The target was lysozyme, whose residues carry no prefix here: MQLGPKGEALIKKWEGYSKDLGDGRVQAYPDPATGGAPWTIGWGSTGADIRKGTIWTREKAQARFTAHVGEFAAQVSKLLATTPTTQNQFDAMVSLAYNVGATNFAASTLLRKHRARDYAGAAGEFSRWNKAAGRVMAGLTKRRADEAKLYGTKS

The starting antibody Fv, with heavy (H:) and light (L:) chains each numbered sequentially, was: VH: EVQLVQSGAEVKKPGESLKISCKGSGYTGTRLVIGWVRQMPGKGLEWMGIIDFDNSHTRYSPSFQGQVTISADKSITTAYLQWSSLKASDTAMYYCARVFTHGMSNFFDLWGQGTLVTVSS VL: DIVMTQTPLSSPVTLGQPASISCRSSQSLVNPYGVDVLSWLQQRPGQPPRLLIYEADVRESGVPDRFSGSGAGTDFTLKISRVEAEDVGVYYCMQFFQFPVTFGGGTKVEIK

The two are predicted to dock like this:
Amino acid sequence: MQLGPKGEALIKKWEGYSKDLGDGRVQAYPDPATGGAPWTIGWGSTGADIRKGTIWTREKAQARFTAHVGEFAAQVSKLLATTPTTQNQFDAMVSLAYNVGATNFAASTLLRKHRARDYAGAAGEFSRWNKAAGRVMAGLTKRRADEAKLYGTKS
Amino acid sequence: EVQLVQSGAEVKKPGESLKISCKGSGYTGTRLVIGWVRQMPGKGLEWMGIIDFDNSHTRYSPSFQGQVTISADKSITTAYLQWSSLKASDTAMYYCARVFTHGMSNFFDLWGQGTLVTVSS
Amino acid sequence: DIVMTQTPLSSPVTLGQPASISCRSSQSLVNPYGVDVLSWLQQRPGQPPRLLIYEADVRESGVPDRFSGSGAGTDFTLKISRVEAEDVGVYYCMQFFQFPVTFGGGTKVEIK
């Protein structure tokens, strides 16, 4: 399966498009905690090619995002194998895996319940992924709620 | 489990140098970012700056830029606040505090006990 | 610089009665994720500051549930539902939304 428009919109909502220059281009911005590295651009892109002063077109930001998301979509698709999965369910799980990492997603109770066709149970598992270093973060709680809603939306 | 332990109180004269310390104990190798906060007698809290231990990146409050030096020794998990020439107006309590960050949400989640610096002739 | 304005400057309260502290920022503290980057600190007499509330309304671990935070954008409130003797001290709001990090002027809570 490949990521659908709803999954793309969901991931872009929570990654943001920054730092917007007002003309469709973006400029790299620093770590908000320190004002230094690492530098981030577009829909959450990082890497050695991204430093102070880096500017991307919207087209470049989209291409980088599509490639990165595509890696996660392929990994999630492989983990699902032949399990009956709607586009909305797939998109929600790719969004989760993109944020928490493919390894954590692969080991999740969410994936086990989904593969057992316990879709209601799997939908309830999204909210468990709301912590960073043991601390509940409101941004994660909100993001998980959006993902759970998409997962439970009939296609 | 993590504590911030600061060096002891200091009594100094104007013109003298000083370096005070903030040591993380119980720290187990996660990224550490330490801020320094001044509290003048009977006054509120003032942010002085921060340091990231991993790369020694510093950021100063404009009010303290050029007035103090913030540094760290990662090998002993210790941040420092340093004056080359103290003034009587530097008399204050100085706190170190750990920065917690996730996404674009930041706050000071752990505070040292404070170091009282008294500068008088 | 974001100016943080606290009211009242002093809040004398009777034991067991509520206290309410207001904090106003000169600019919105909402980050791109819709989260208010505002903290509340407690400083008991002779002690360092202690984190009570982060992200405007989330209690730090070990903070009693009589403390609650509310508000959004530029207007925030810390409430103590029933003030206890140990709650005496100065309370600060703080923004770490943008540099420089700034604090409110403080509110002294005391038993009358």

Every structure and binding outcome below was computed, and none was measured.

The first mutant combined H:F100E and L:E60D. H:F100, in CDR-H3, had rested against A132, A133, R135 and M137, while L:E60, in CDR-L2, had formed a salt bridge with R135. The read on this pair was a probable large loss in affinity relative to the start. No reliable pose emerged, but a carboxylate was plausibly a poor substitute for a ring on that largely nonpolar patch.

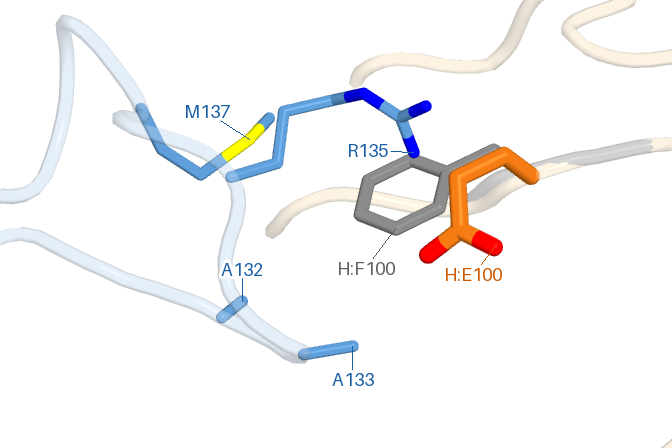
H:F100E overlaid on the earlier pose, with the old side chain gray, the new one orange and target residues A132, A133, R135 and M137 blue. Throughout, dashed lines are the polar contacts of just the one model drawn; a bond that most other predictions lack is treated as absent in the text.

The next mutant paired H:H57Y with H:T101S. H:H57, in CDR-H2, had lain along T34, G35 and G36 and hydrogen-bonded to the T34 backbone; H:T101 had touched A33. This was predicted to be a better binder than the start, and both changes were carried forward. The tyrosine gave up the hydrogen bond and covered T34, G36 and A37, the serine only grazed A33, and H:N106 gained a hydrogen bond to the P32 backbone. Either the longer ring or the smaller CDR-H3 residue may have improved the fit to this loop.

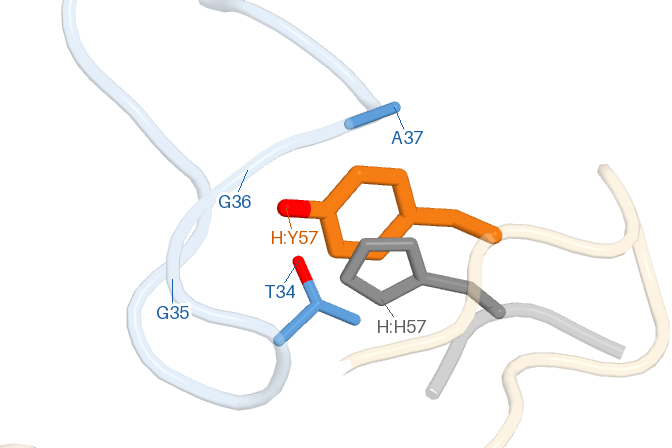
H:H57Y beside target residues T34 to A37.

H:Y57H was then tried with H:N106F, replacing the ring on T34, G36 and A37 and the amide bonded to P32. With these in the binder, predicted affinity fell below that of the best design so far. The histidine recovered its original contacts, and the phenylalanine met P32 and A33. Nonpolar contact may not have repaid the lost P32 hydrogen bond, though the reversion could also have been responsible.

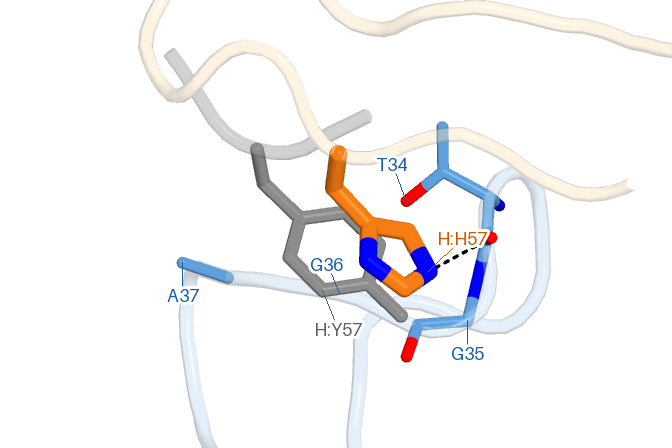
H:Y57H beside target residues T34 to A37.

H:Y57W and L:Y33K altered the same tyrosine and another, in CDR-L1, that had leaned on W14. Introducing them greatly decreased computed affinity. The tryptophan found no steady contact, while the lysine hydrogen-bonded to the backbone of W14 and E15. The H:R31 salt bridge to D31 disappeared, as did the contacts of H:I50 with T34 and H:F100 with A132, suggesting that the whole Fv had shifted.

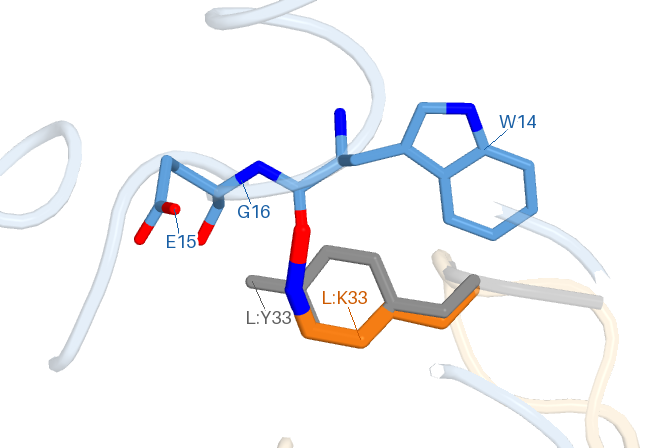
L:Y33K near W14, E15 and G16, with the old binder overlaid on the new pose.

H:Y57V came with H:S101H, at positions that had covered T34, G36 and A37 and brushed A33, respectively. The pair pushed predicted binding sharply downward. The histidine reached P32 and A33, but the valine only skimmed the tyrosine's former partners. Valine was probably too short, although added bulk at H:101 may also have hurt.

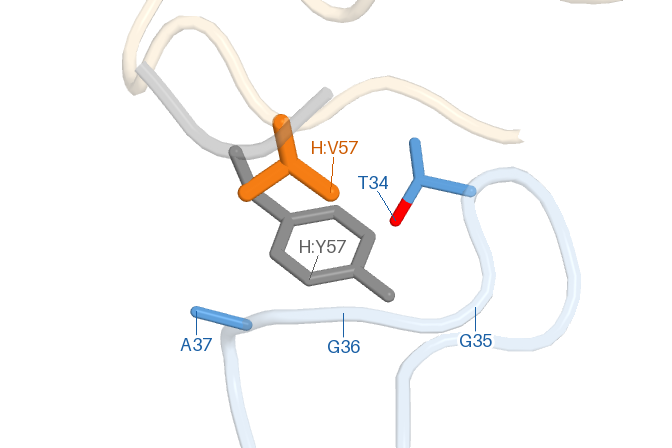
H:Y57V beside target residues T34 to A37.

L:E60D was tested alone, shortening an acid that had paired with R135. The read was probably no real difference in affinity, and glutamate stayed. Aspartate kept the salt bridge, and H:M104 picked up a contact with Y17. Either acid apparently sufficed, which pointed to H:F100E as the main liability in the first mutant.

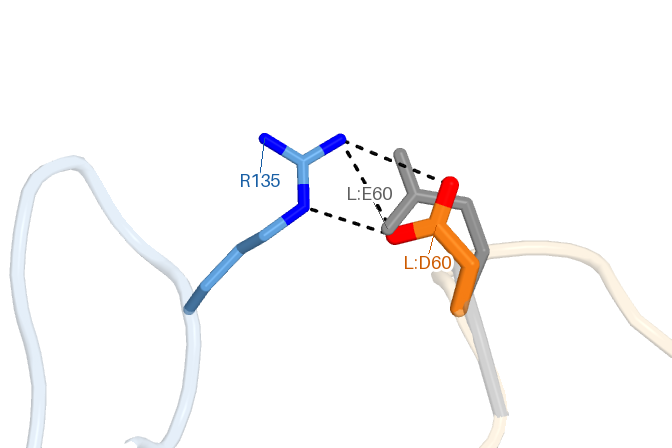
L:E60D beside target residue R135.

H:G103L added a side chain at a CDR-H3 position with no steady target contact. The result was predicted to be a far poorer binder than the best design so far. Leucine touched G139, but the hydrogen bonds from H:N106 to P32 and from the L:G34 backbone to K142 were lost. Glycine's small size or backbone freedom may have allowed the surrounding loops to seat.

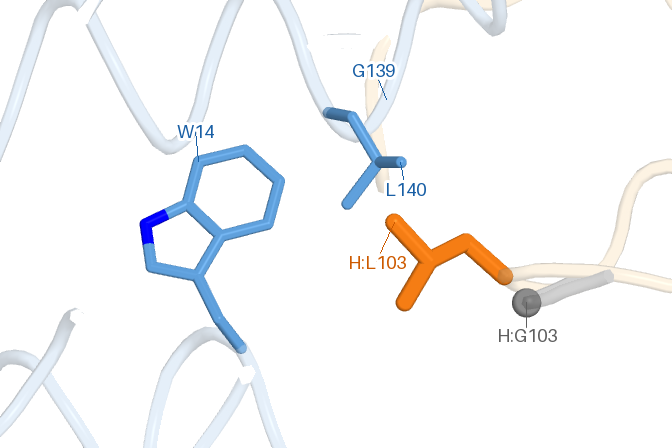
H:G103L near target residues W14, G139 and L140.

L:E55Y was combined with L:F99M. The glutamate had hydrogen-bonded to the A138 backbone, and the CDR-L3 phenylalanine had covered A33, T34 and G35. When these went into the binder, predicted affinity fell steeply. The complex could not be placed with confidence, so contacts could not show which change was more costly.

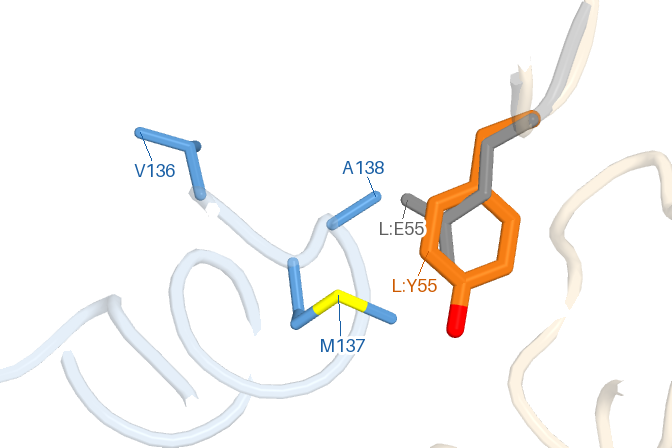
L:E55Y overlaid on the earlier pose, near V136, M137 and A138.

H:F100T, on its own, replaced the ring lying against A132, A133, R135 and M137. Introducing it greatly decreased expected affinity. No dependable pose remained. A small polar side chain presumably could not cover the alanines, the methionine and the aliphatic stem of the arginine as phenylalanine had.

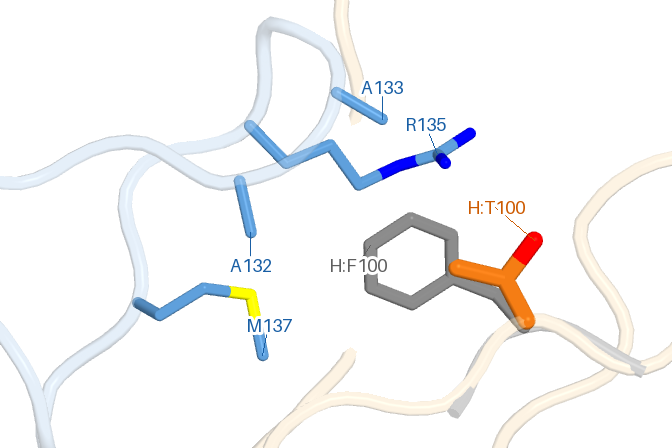
H:F100T overlaid on the earlier pose, among A132, A133, R135 and M137.

L:V58L lengthened a CDR-L2 residue that had only grazed V136. It pushed predicted binding upward and joined H:H57Y and H:T101S in the best design so far. Leucine lightly touched both V136 and A138, and H:R98 no longer sat close to the similarly charged R135. Extra nonpolar reach or reduced repulsion may have helped, though the direct contacts changed little.

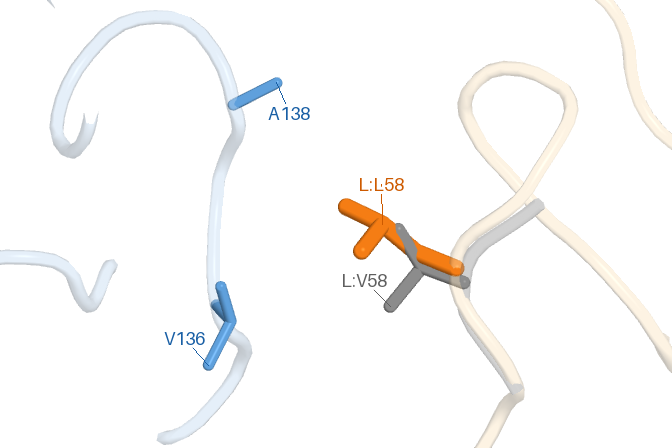
L:V58L beside target residues V136 and A138.

H:I50Y and H:F107M changed residues that had pressed against T34 and R135, respectively. The read was a probable large loss in affinity. Methionine still met R135, but the tyrosine merely brushed G35. H:Y57 lost G36 and A37, and H:R59 lost a hydrogen bond to the G35 backbone, as though the larger residue had pried CDR-H2 off the target loop.

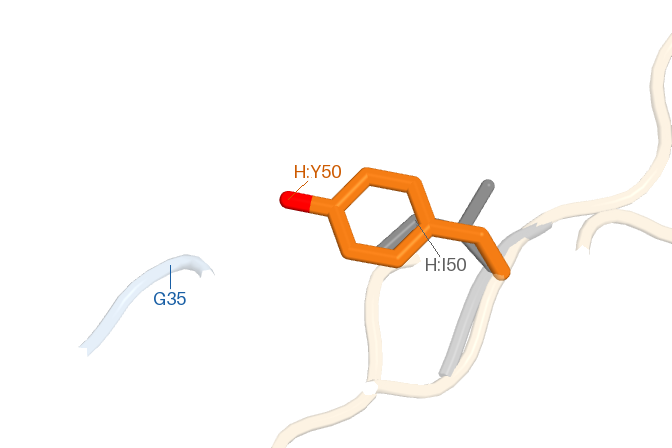
H:I50Y near G35, with the old binder overlaid on the new pose.

H:F100D and H:D109W replaced the ring on A132, A133, R135 and M137 and an acid salt-bridged to R135. This mutant was modelled as a much poorer binder than the best design so far. The new aspartate paired with R135, the tryptophan scarcely reached it, and H:N106 gained contact with A33. A relocated salt bridge apparently could not make up for the missing nonpolar packing.

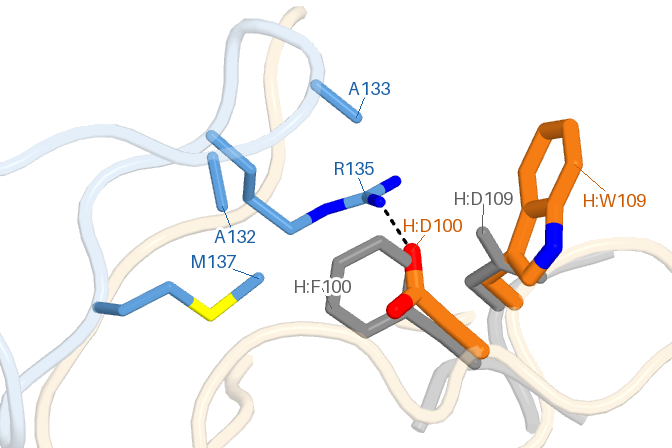
H:F100D and H:D109W near A132, A133, R135 and M137.

H:S105T was paired with L:Y33F. The serine had grazed M137, while the tyrosine had rested on W14 and, in this design, hydrogen-bonded to the G16 backbone. With both in the binder, predicted affinity held, and neither was kept. Threonine met M137 more fully, and phenylalanine retained only W14. H:N106 gained A33 while H:F100 lost A133, so small gains and losses may have cancelled.

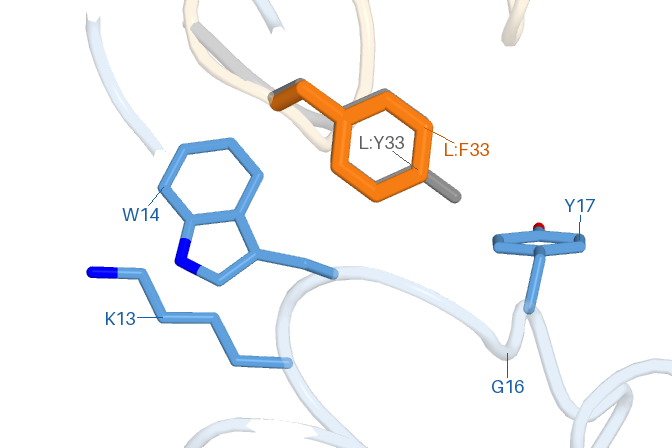
L:Y33F near target residues K13, W14, G16 and Y17.

H:I50L and H:F100W changed the isoleucine on T34 and the ring on A132, A133, R135 and M137. Introducing them sharply decreased computed affinity. Leucine kept T34, and tryptophan kept every partner except M137. Losing the methionine may have mattered, but such modest contact differences did not fully explain the drop.

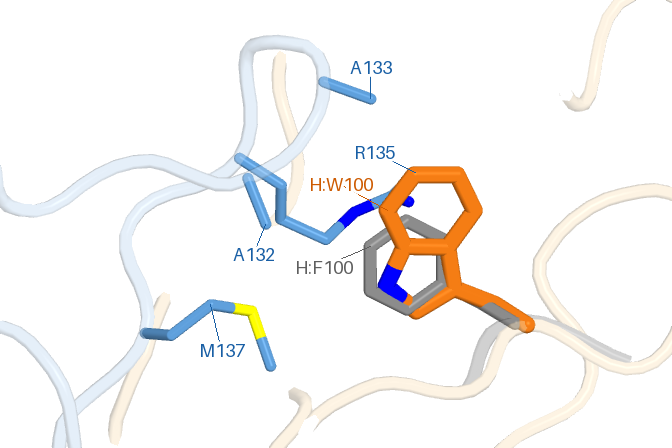
H:F100W among A132, A133, R135 and M137.

L:Y33F was then made alone, removing the hydroxyl from the tyrosine that contacted W14 and G16. It moved predicted binding essentially nowhere and was not retained. The ring stayed on W14 without the G16 hydrogen bond, suggesting that this bond contributed little.

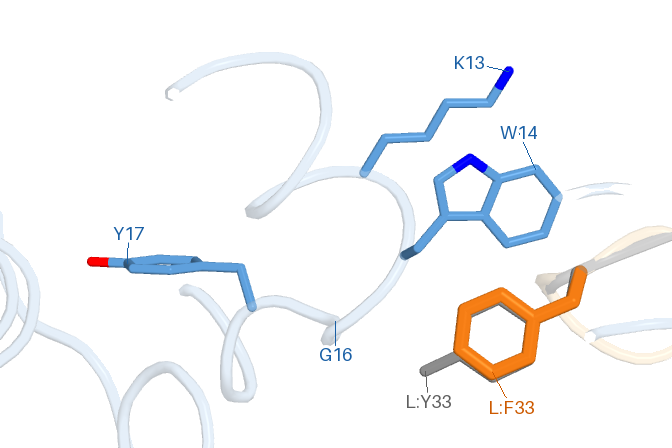
L:Y33F beside K13, W14, G16 and Y17.

H:T30E was combined with L:Y33H. The CDR-H1 threonine had made no steady target contact, and the tyrosine had engaged W14 and G16. The read was a probable gain in affinity, and both changes were kept. Histidine stayed on W14 without the G16 bond, while glutamate found no lasting partner. The contacts did not explain the gain or show which change produced it.

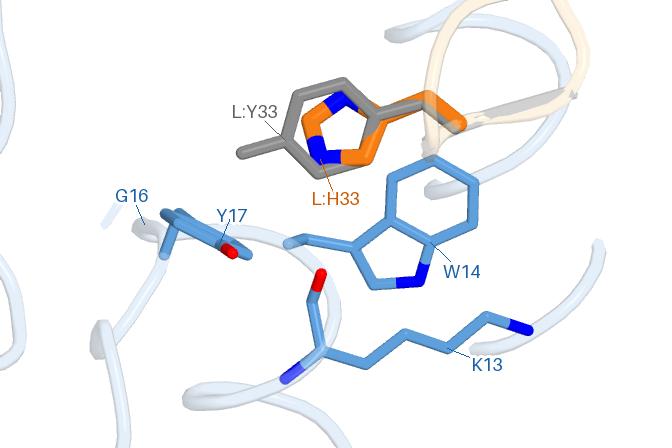
L:Y33H beside K13, W14, G16 and Y17.

That mutant was the best overall, carrying H:T30E, H:H57Y, H:T101S, L:Y33H and L:V58L. It had a confidently modelled interface and was predicted to bind far better than the start. Its sequence was: VH: EVQLVQSGAEVKKPGESLKISCKGSGYTGERLVIGWVRQMPGKGLEWMGIIDFDNSYTRYSPSFQGQVTISADKSITTAYLQWSSLKASDTAMYYCARVFSHGMSNFFDLWGQGTLVTVSS VL: DIVMTQTPLSSPVTLGQPASISCRSSQSLVNPHGVDVLSWLQQRPGQPPRLLIYEADLRESGVPDRFSGSGAGTDFTLKISRVEAEDVGVYYCMQFFQFPVTFGGGTKVEIK

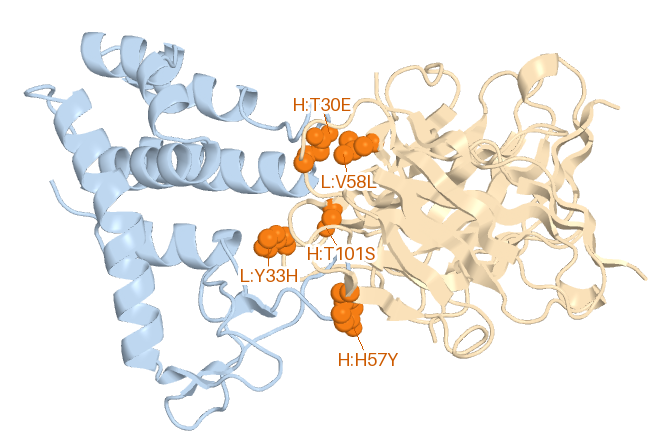
The final complex, with lysozyme pale blue, the binder pale orange and side chains that differ from the start as orange spheres.

Overall, the predictions favored a binder that held two target loops. On the A132 to M137 loop, they favored phenylalanine at H:100, with H:H102 packing nearby, and R135 surrounded by the rings of H:F107 and L:Y54 and by acids at H:109 and L:60. Either acid served at L:60. Alongside, L:E55 bonded to the A138 backbone, and leucine was preferred to valine at L:58.

On the D31 to A37 loop, the favored arrangement had tyrosine at H:57 together with serine at H:101, nonpolar packing from H:I50 and L:F99, a salt bridge from H:R31, and hydrogen bonds to the target backbone from H:R59 and H:N106. Against W14, position L:33 accommodated tyrosine, phenylalanine or histidine, the last appearing with H:E30 in the best design.

The clearest things to avoid were threonine at H:100, where every other replacement also fared badly in combination, and leucine in place of H:G103. Paired changes argued less directly against bulk at H:50, valine or tryptophan at H:57, and trading established hydrogen bonds or salt bridges for large aromatic side chains.